# Mutations in a minibinder against a Leviviricetes coat protein

The binder covers an exposed β-strand of a Leviviricetes coat protein, the sheet beside it and a largely hydrophobic patch on the target's helices. In this 71-residue minibinder, strand 2 pairs with the exposed strand, helix 2 lies across the sheet, and strand 1 meets the helical patch. All structures and binding outcomes here are computed predictions, and none has been measured.

Target sequence: MLADPQSVTVNSIAISLPTTTRAVDRSVYTSSDGNSKLSLQHTYAKRIRRVVRWDFRKLAANQFDTTLNQYYSLATYLVFDLPVAGFTAAEVKLQSDGFLAYLAASSYAKITNLLGGET

Starting binder: SEDLKDVDFNDPDDIDKALQKLMDKAKKSGNPQDQIPALQSSGKGPNSPRIMILQGGKYADEFMEAYMKSN

Predicted complex (target, then binder):
Amino acid sequence: MLADPQSVTVNSIAISLPTTTRAVDRSVYTSSDGNSKLSLQHTYAKRIRRVVRWDFRKLAANQFDTTLNQYYSLATYLVFDLPVAGFTAAEVKLQSDGFLAYLAASSYAKITNLLGGET
Amino acid sequence: SEDLKDVDFNDPDDIDKALQKLMDKAKKSGNPQDQIPALQSSGKGPNSPRIMILQGGKYADEFMEAYMKSN
């Protein structure tokens, strides 16, 4: 069970996320301004699926009419989609640690390249 | 959506094809907020684990909703 509150740092700003939903297989942590949200969900059926979701929204000027503001939103997901058997949690963590370290290497250069349209 | 109705979300190849189809549809929309940056690691076959990082707006949300419901 994750601590209350959770914290996510974006652009060097720590965002506090108090718990707003707690259920058996789902929890939600939402910033006080409602603009940031961290969600966890598990499903146990044909496969075991674990999802971490980060939601962000901002209010910004409309590019066609700068006297109007509108919300722009973005969701980011991390998914573990696992068979019911064959892999322990420790084995899965080792693979995800390696994958995340690969993505983080060289100041997240792989993320920068992906967002620039490189394959 | 129609792009997702016949997808077998327990088949890694179907998952890959469906995601690519939505990424292509999002590029054709011309709206940058529809883009779906994605990075993933998966083995072959139905018993392979998948680790996926996916980002975006409405198409990403539609994909994830169908993905989780299909289980």

Every mutation is in the binder. Each mutant is built on and compared with the incumbent, the highest-ranking design so far.

## M64S

Binder M64, in helix 2, rests against target V51, Y77 and V79. The calculation strongly disfavors serine. No reliable bound arrangement emerges, probably because a small polar side chain cannot cover this hydrophobic part of the sheet.

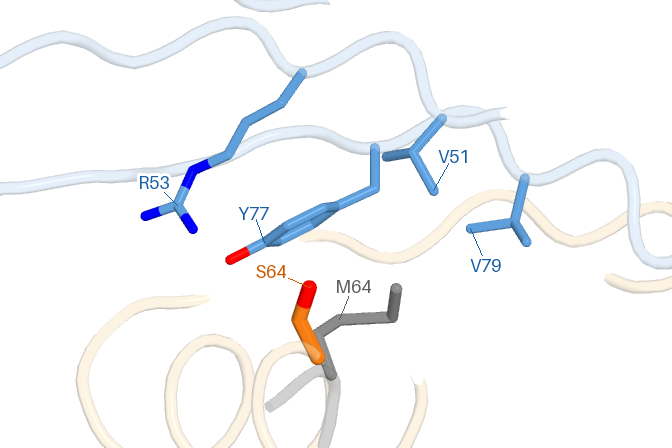
M64S near target V51, R53, Y77 and V79, with the old side chain gray, the new one orange and target residues blue. Throughout, dashed lines are the polar contacts of just the one model drawn; the discussion ignores those that don't recur across predictions.

## R50S/Y67K

Binder R50 pairs its backbone with target D81. Binder Y67 lies against target R49, V79 and D81, hydrogen bonding to D81 and, through its backbone, to R49. The mutant ranks far lower. Its placement on the target is uncertain, and the two mutations' effects cannot be separated.

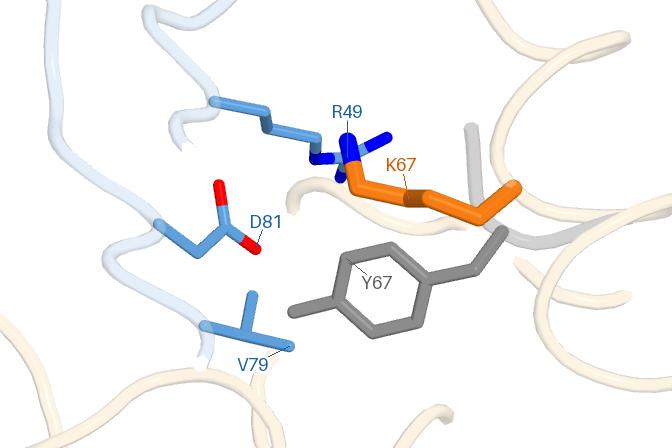
Y67K, overlaid on the earlier design's pose, with target R49, V79 and D81.

## Y67L

The same helix 2 tyrosine, which spans target R49, V79 and D81, changes alone to leucine. This mutant ranks higher and becomes the incumbent. Leucine keeps only the contacts with R49. Elsewhere, binder S41, R50 and M68 gain packing against target F99, D81 and Q41, respectively, while binder N71 loses a hydrogen bond to target K46. The smaller side chain may let the rest of the interface settle closer.

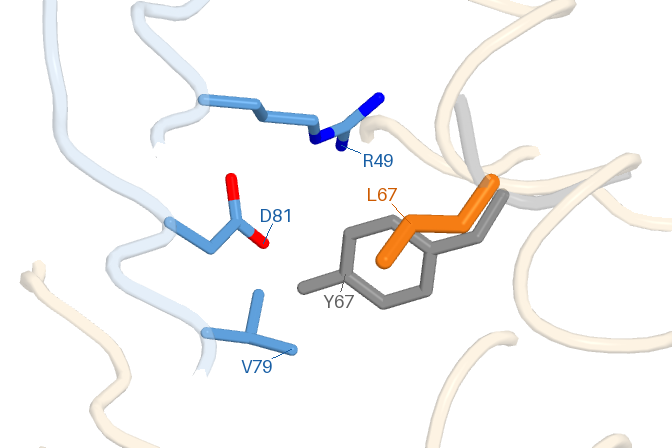
Y67L with target R49, V79 and D81.

## L67V

Binder L67 touches target R49 with its side chain and hydrogen bonds to it through the backbone. Valine is strongly disfavored. Both contacts persist, so they do not explain the drop. Valine's shorter reach or lower helix propensity may be responsible.

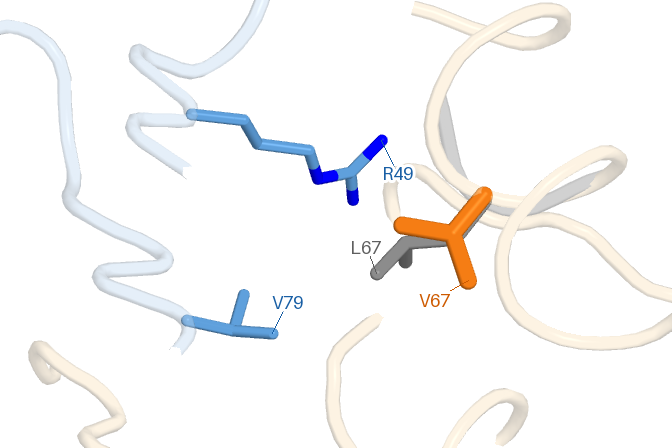
L67V with target R49 and V79.

## M68Y

Binder M68, in helix 2, reaches across target Q41, T43, R49 and V51. Tyrosine ranks lower. Of those partners it retains only V51, suggesting that a rigid ring follows this surface less well than flexible methionine does.

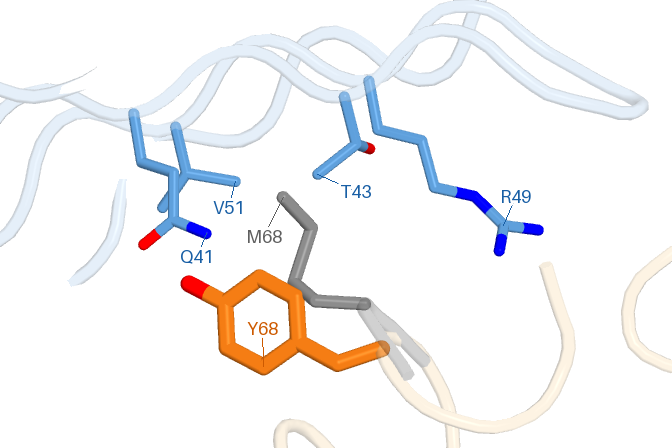
M68Y with target Q41, T43, R49 and V51.

## Q33R/S70L

Binder loop residue Q33 leans on target Y72, while S70 in helix 2 only grazes target R49. The calculation disfavors the pair. Arginine keeps the Y72 contact, leucine meets target T43, and binder R50 gains a salt bridge to target D81. However, binder N71 loses its hold on target R47 and R49, which may outweigh those gains.

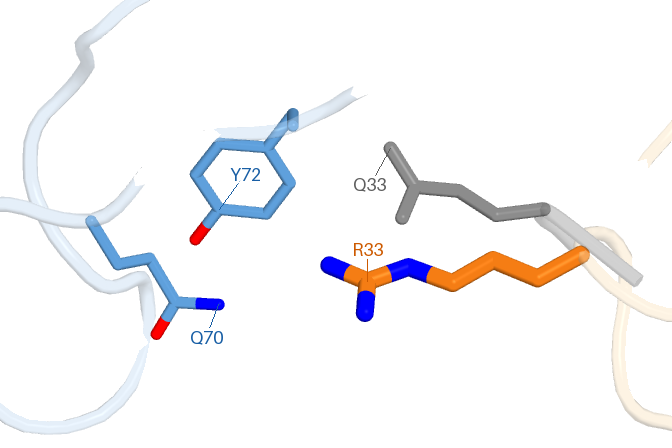
Q33R with target Q70 and Y72.

## P49D

Binder P49, just before strand 2, nestles against target loop residues P83 and F87. Aspartate ranks far lower. It keeps only the F87 contact, and binder Q33 parts from target Y72. A charge probably suits this nonpolar spot poorly, and proline's rigidity may also matter.

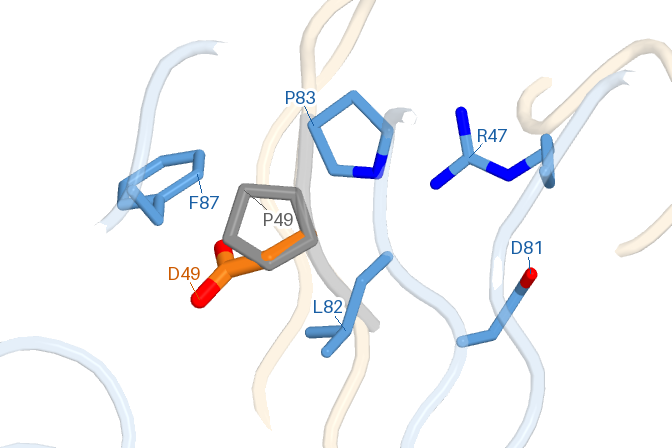
P49D with target R47, D81, L82, P83 and F87.

## L54K/D61G/S70E

Binder L54 contacts target Y77 through both backbone pairing and its side chain. Binder D61 forms a salt bridge with target R53 and a hydrogen bond to Y77, while binder S70 brushes target R49. The triple mutant is strongly disfavored. No dependable complex is predicted. Lost packing, the lost salt bridge or glycine in a helix could each contribute.

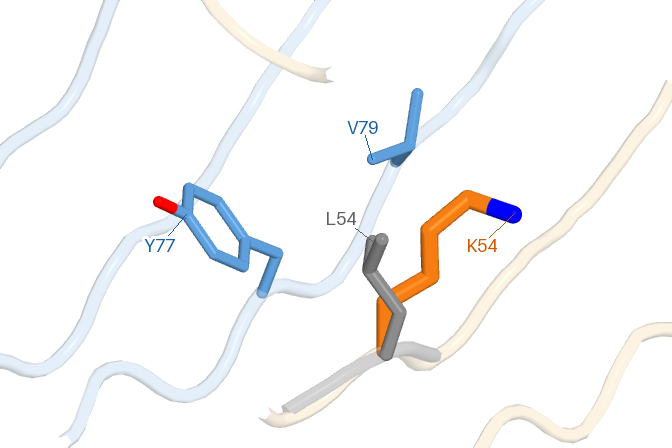
L54K with target Y77 and V79.

## L54R

Binder L54, the strand 2 partner of target Y77, now changes alone. Arginine ranks far below the incumbent. The binder has no well-defined position on the target. Since arginine could still offer backbone hydrogen bonds, the likely cause is the exchange of a hydrophobic side chain for a long, charged one.

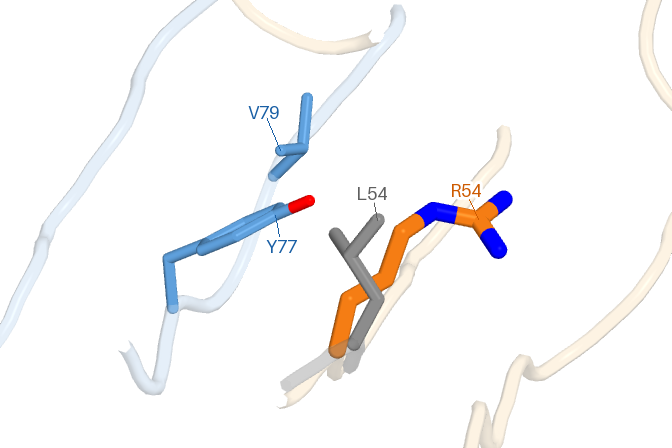
L54R with target Y77 and V79.

## P46Y

Binder P46 sits in a loop and hydrogen bonds through its backbone to target R47. Tyrosine is disfavored. The bond survives, so the contacts offer no explanation, although proline may help hold the loop in shape.

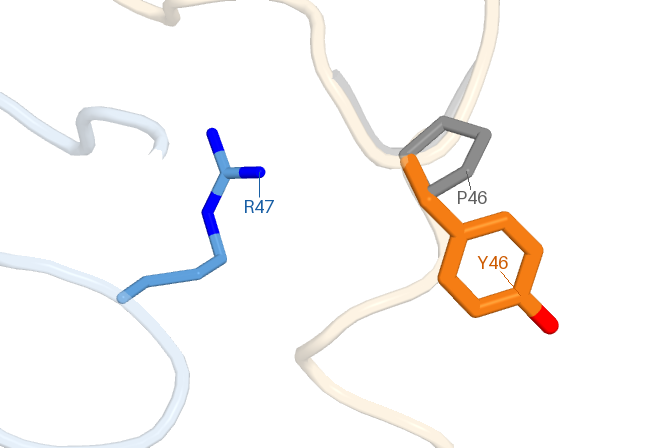
P46Y with target R47.

## L54D/L67K

Binder L54 and L67 lie against target Y77 and R49, respectively. With both made charged, the design ranks far lower. No convincing bound arrangement is found. This agrees with the earlier mutants carrying charges at these sites, but isolates neither mutation.

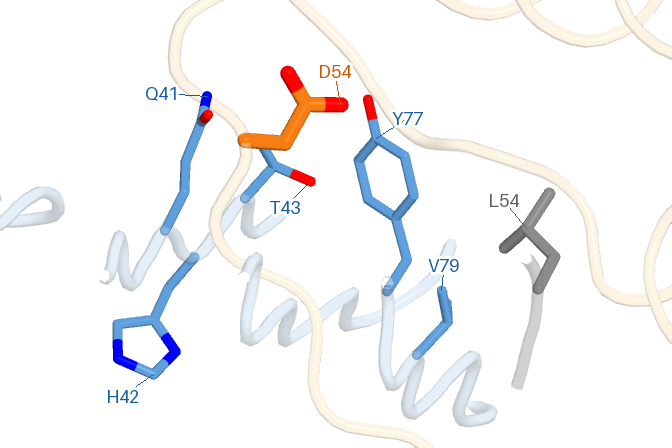
L54D, overlaid on the earlier design's pose, with target Q41, H42, T43, Y77 and V79.

## A60Q

Binder A60, in helix 2, makes only marginal contact with target Y77. The calculation strongly disfavors glutamine. It finds no stable target partner, binder R50 stops packing against target D81, and binder I53 replaces I51 against target F99. The larger side chain may crowd the binder's fold and shift strand 2.

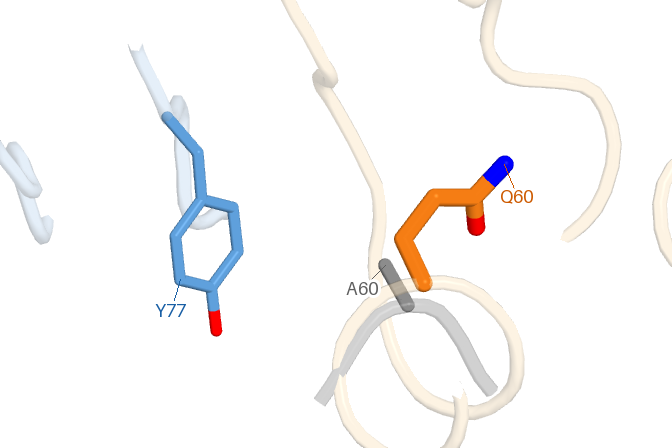
A60Q with target Y77.

## F9I/P37T

Binder loop residue F9 hydrogen bonds through its backbone to target R49, and P37 in strand 1 sits against target L114 and L115. The pair is favored and becomes the incumbent. I9 keeps the backbone bond, while T37 retains only L114. Binder Q33 gains a hydrogen bond to the backbone of target S73, and binder I53 loses packing with target L78. Threonine may suit a strand better than proline, though neither mutation is tested alone.

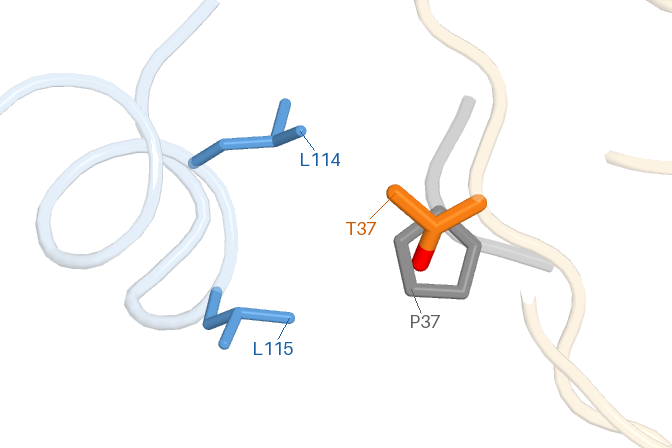
P37T with target L114 and L115.

## I15V/R50S/G57V

Binder I15, in helix 1, lightly touches target D81, the backbone partner of binder R50. Binder G57 has no consistent target contact. This mutant ranks far lower. It cannot be placed reliably on the target. Valine might strain the loop at position 57, but any of the three changes could be responsible.

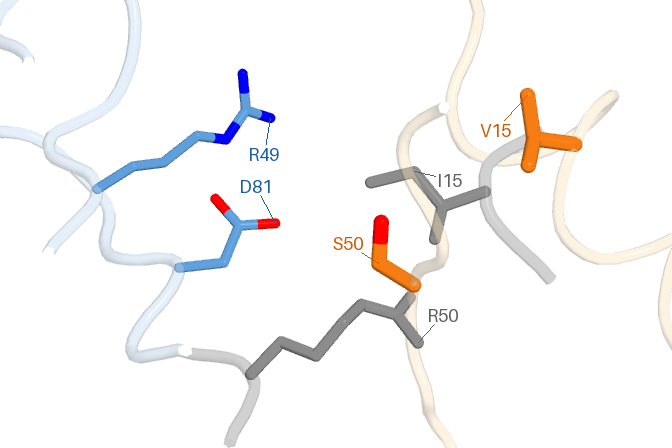
R50S and I15V, overlaid on the earlier design's pose, with target R49 and D81.

## I9F/S41V/N47D

Binder I9, whose backbone bonds to target R49, reverts to phenylalanine. Binder S41 in strand 1 meets target F99, and binder N47 skims target R47, P83 and F87. The mutant ranks higher and becomes the incumbent. Its contacts are essentially unchanged and do not account for the gain. Valine may better suit the strand and the aromatic F99, and aspartate may complement the charge of target R47.

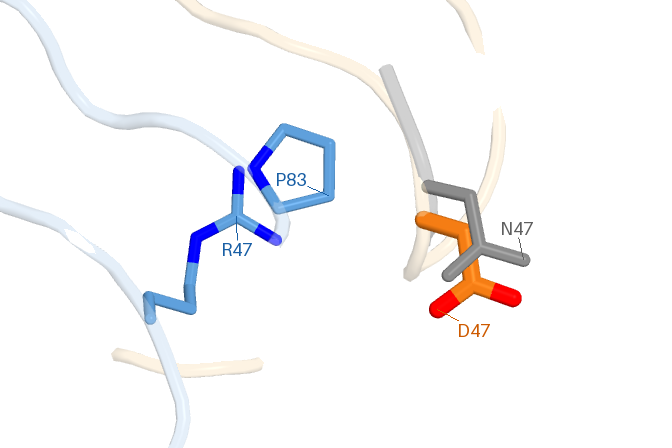
Binder N47D with target R47 and P83.

## R50S/I53L

In strand 2, binder R50 pairs with target D81, while I53 lies at the margin of target Y77, L78, F99, L100 and L103. The calculation strongly disfavors this mutant. Neither new residue keeps a stable target contact. Binder L39 also loses target L103 and L114, and binder P49 loses target P83, suggesting a wider displacement. Every mutant containing R50S ranks far lower, but it never occurs alone.

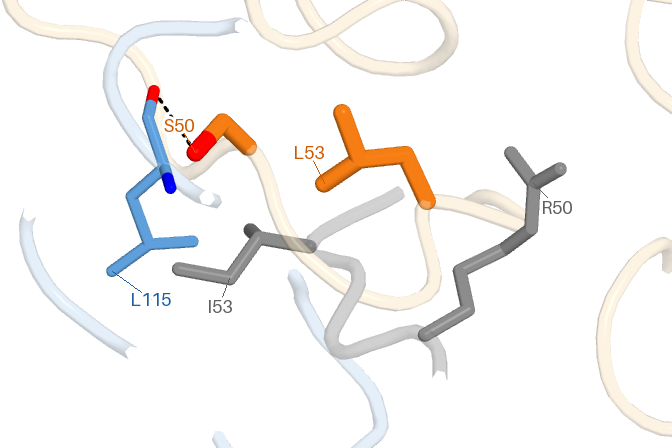
R50S and I53L, with the old binder overlaid on the new pose and target L115 drawn.

## The final design and what the target favors

The best design carries P37T/S41V/N47D/Y67L, with F9 restored. It ranks far above the start, and its interface is predicted with confidence.

Final binder: SEDLKDVDFNDPDDIDKALQKLMDKAKKSGNPQDQITALQVSGKGPDSPRIMILQGGKYADEFMEALMKSN

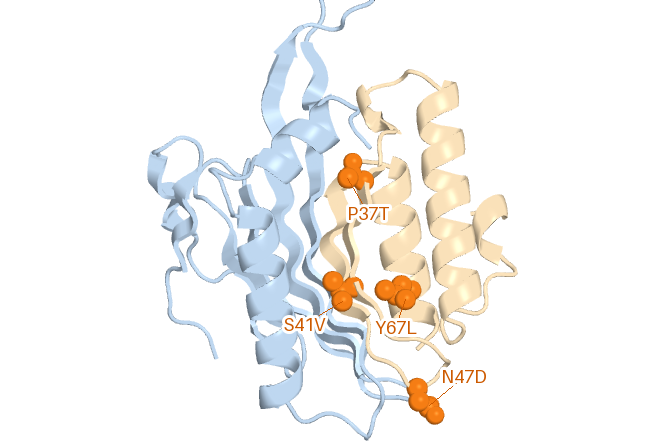
The final complex, with the target pale blue, the binder pale orange and side chains that differ from the start as orange spheres.

The predictions favor a binder strand, positions 50 to 56, that pairs with the backbone of target A75, Y77, V79 and D81 and carries hydrophobic side chains at 51, 52 and 54. Across the sheet, they favor flexible methionines at binder 64 and 68, and leucine over tyrosine or valine at 67, beside target R49. The best design also retains binder D61 opposite target R53, along with binder R50 and N71, although their individual contributions are untested.

Against target F99, L103 and L114, the favored strand presents binder V41, L39 and T37. V41 and T37, like binder D47, are supported only in combination with other mutations. In the adjoining binder loop, proline is preferred to the alternatives tried at 46 and 49.

The predictions argue against a charge at binder 49 or 54, a small polar residue at 64, a bulky aromatic ring at 46 or 68, and a long side chain in place of alanine at 60.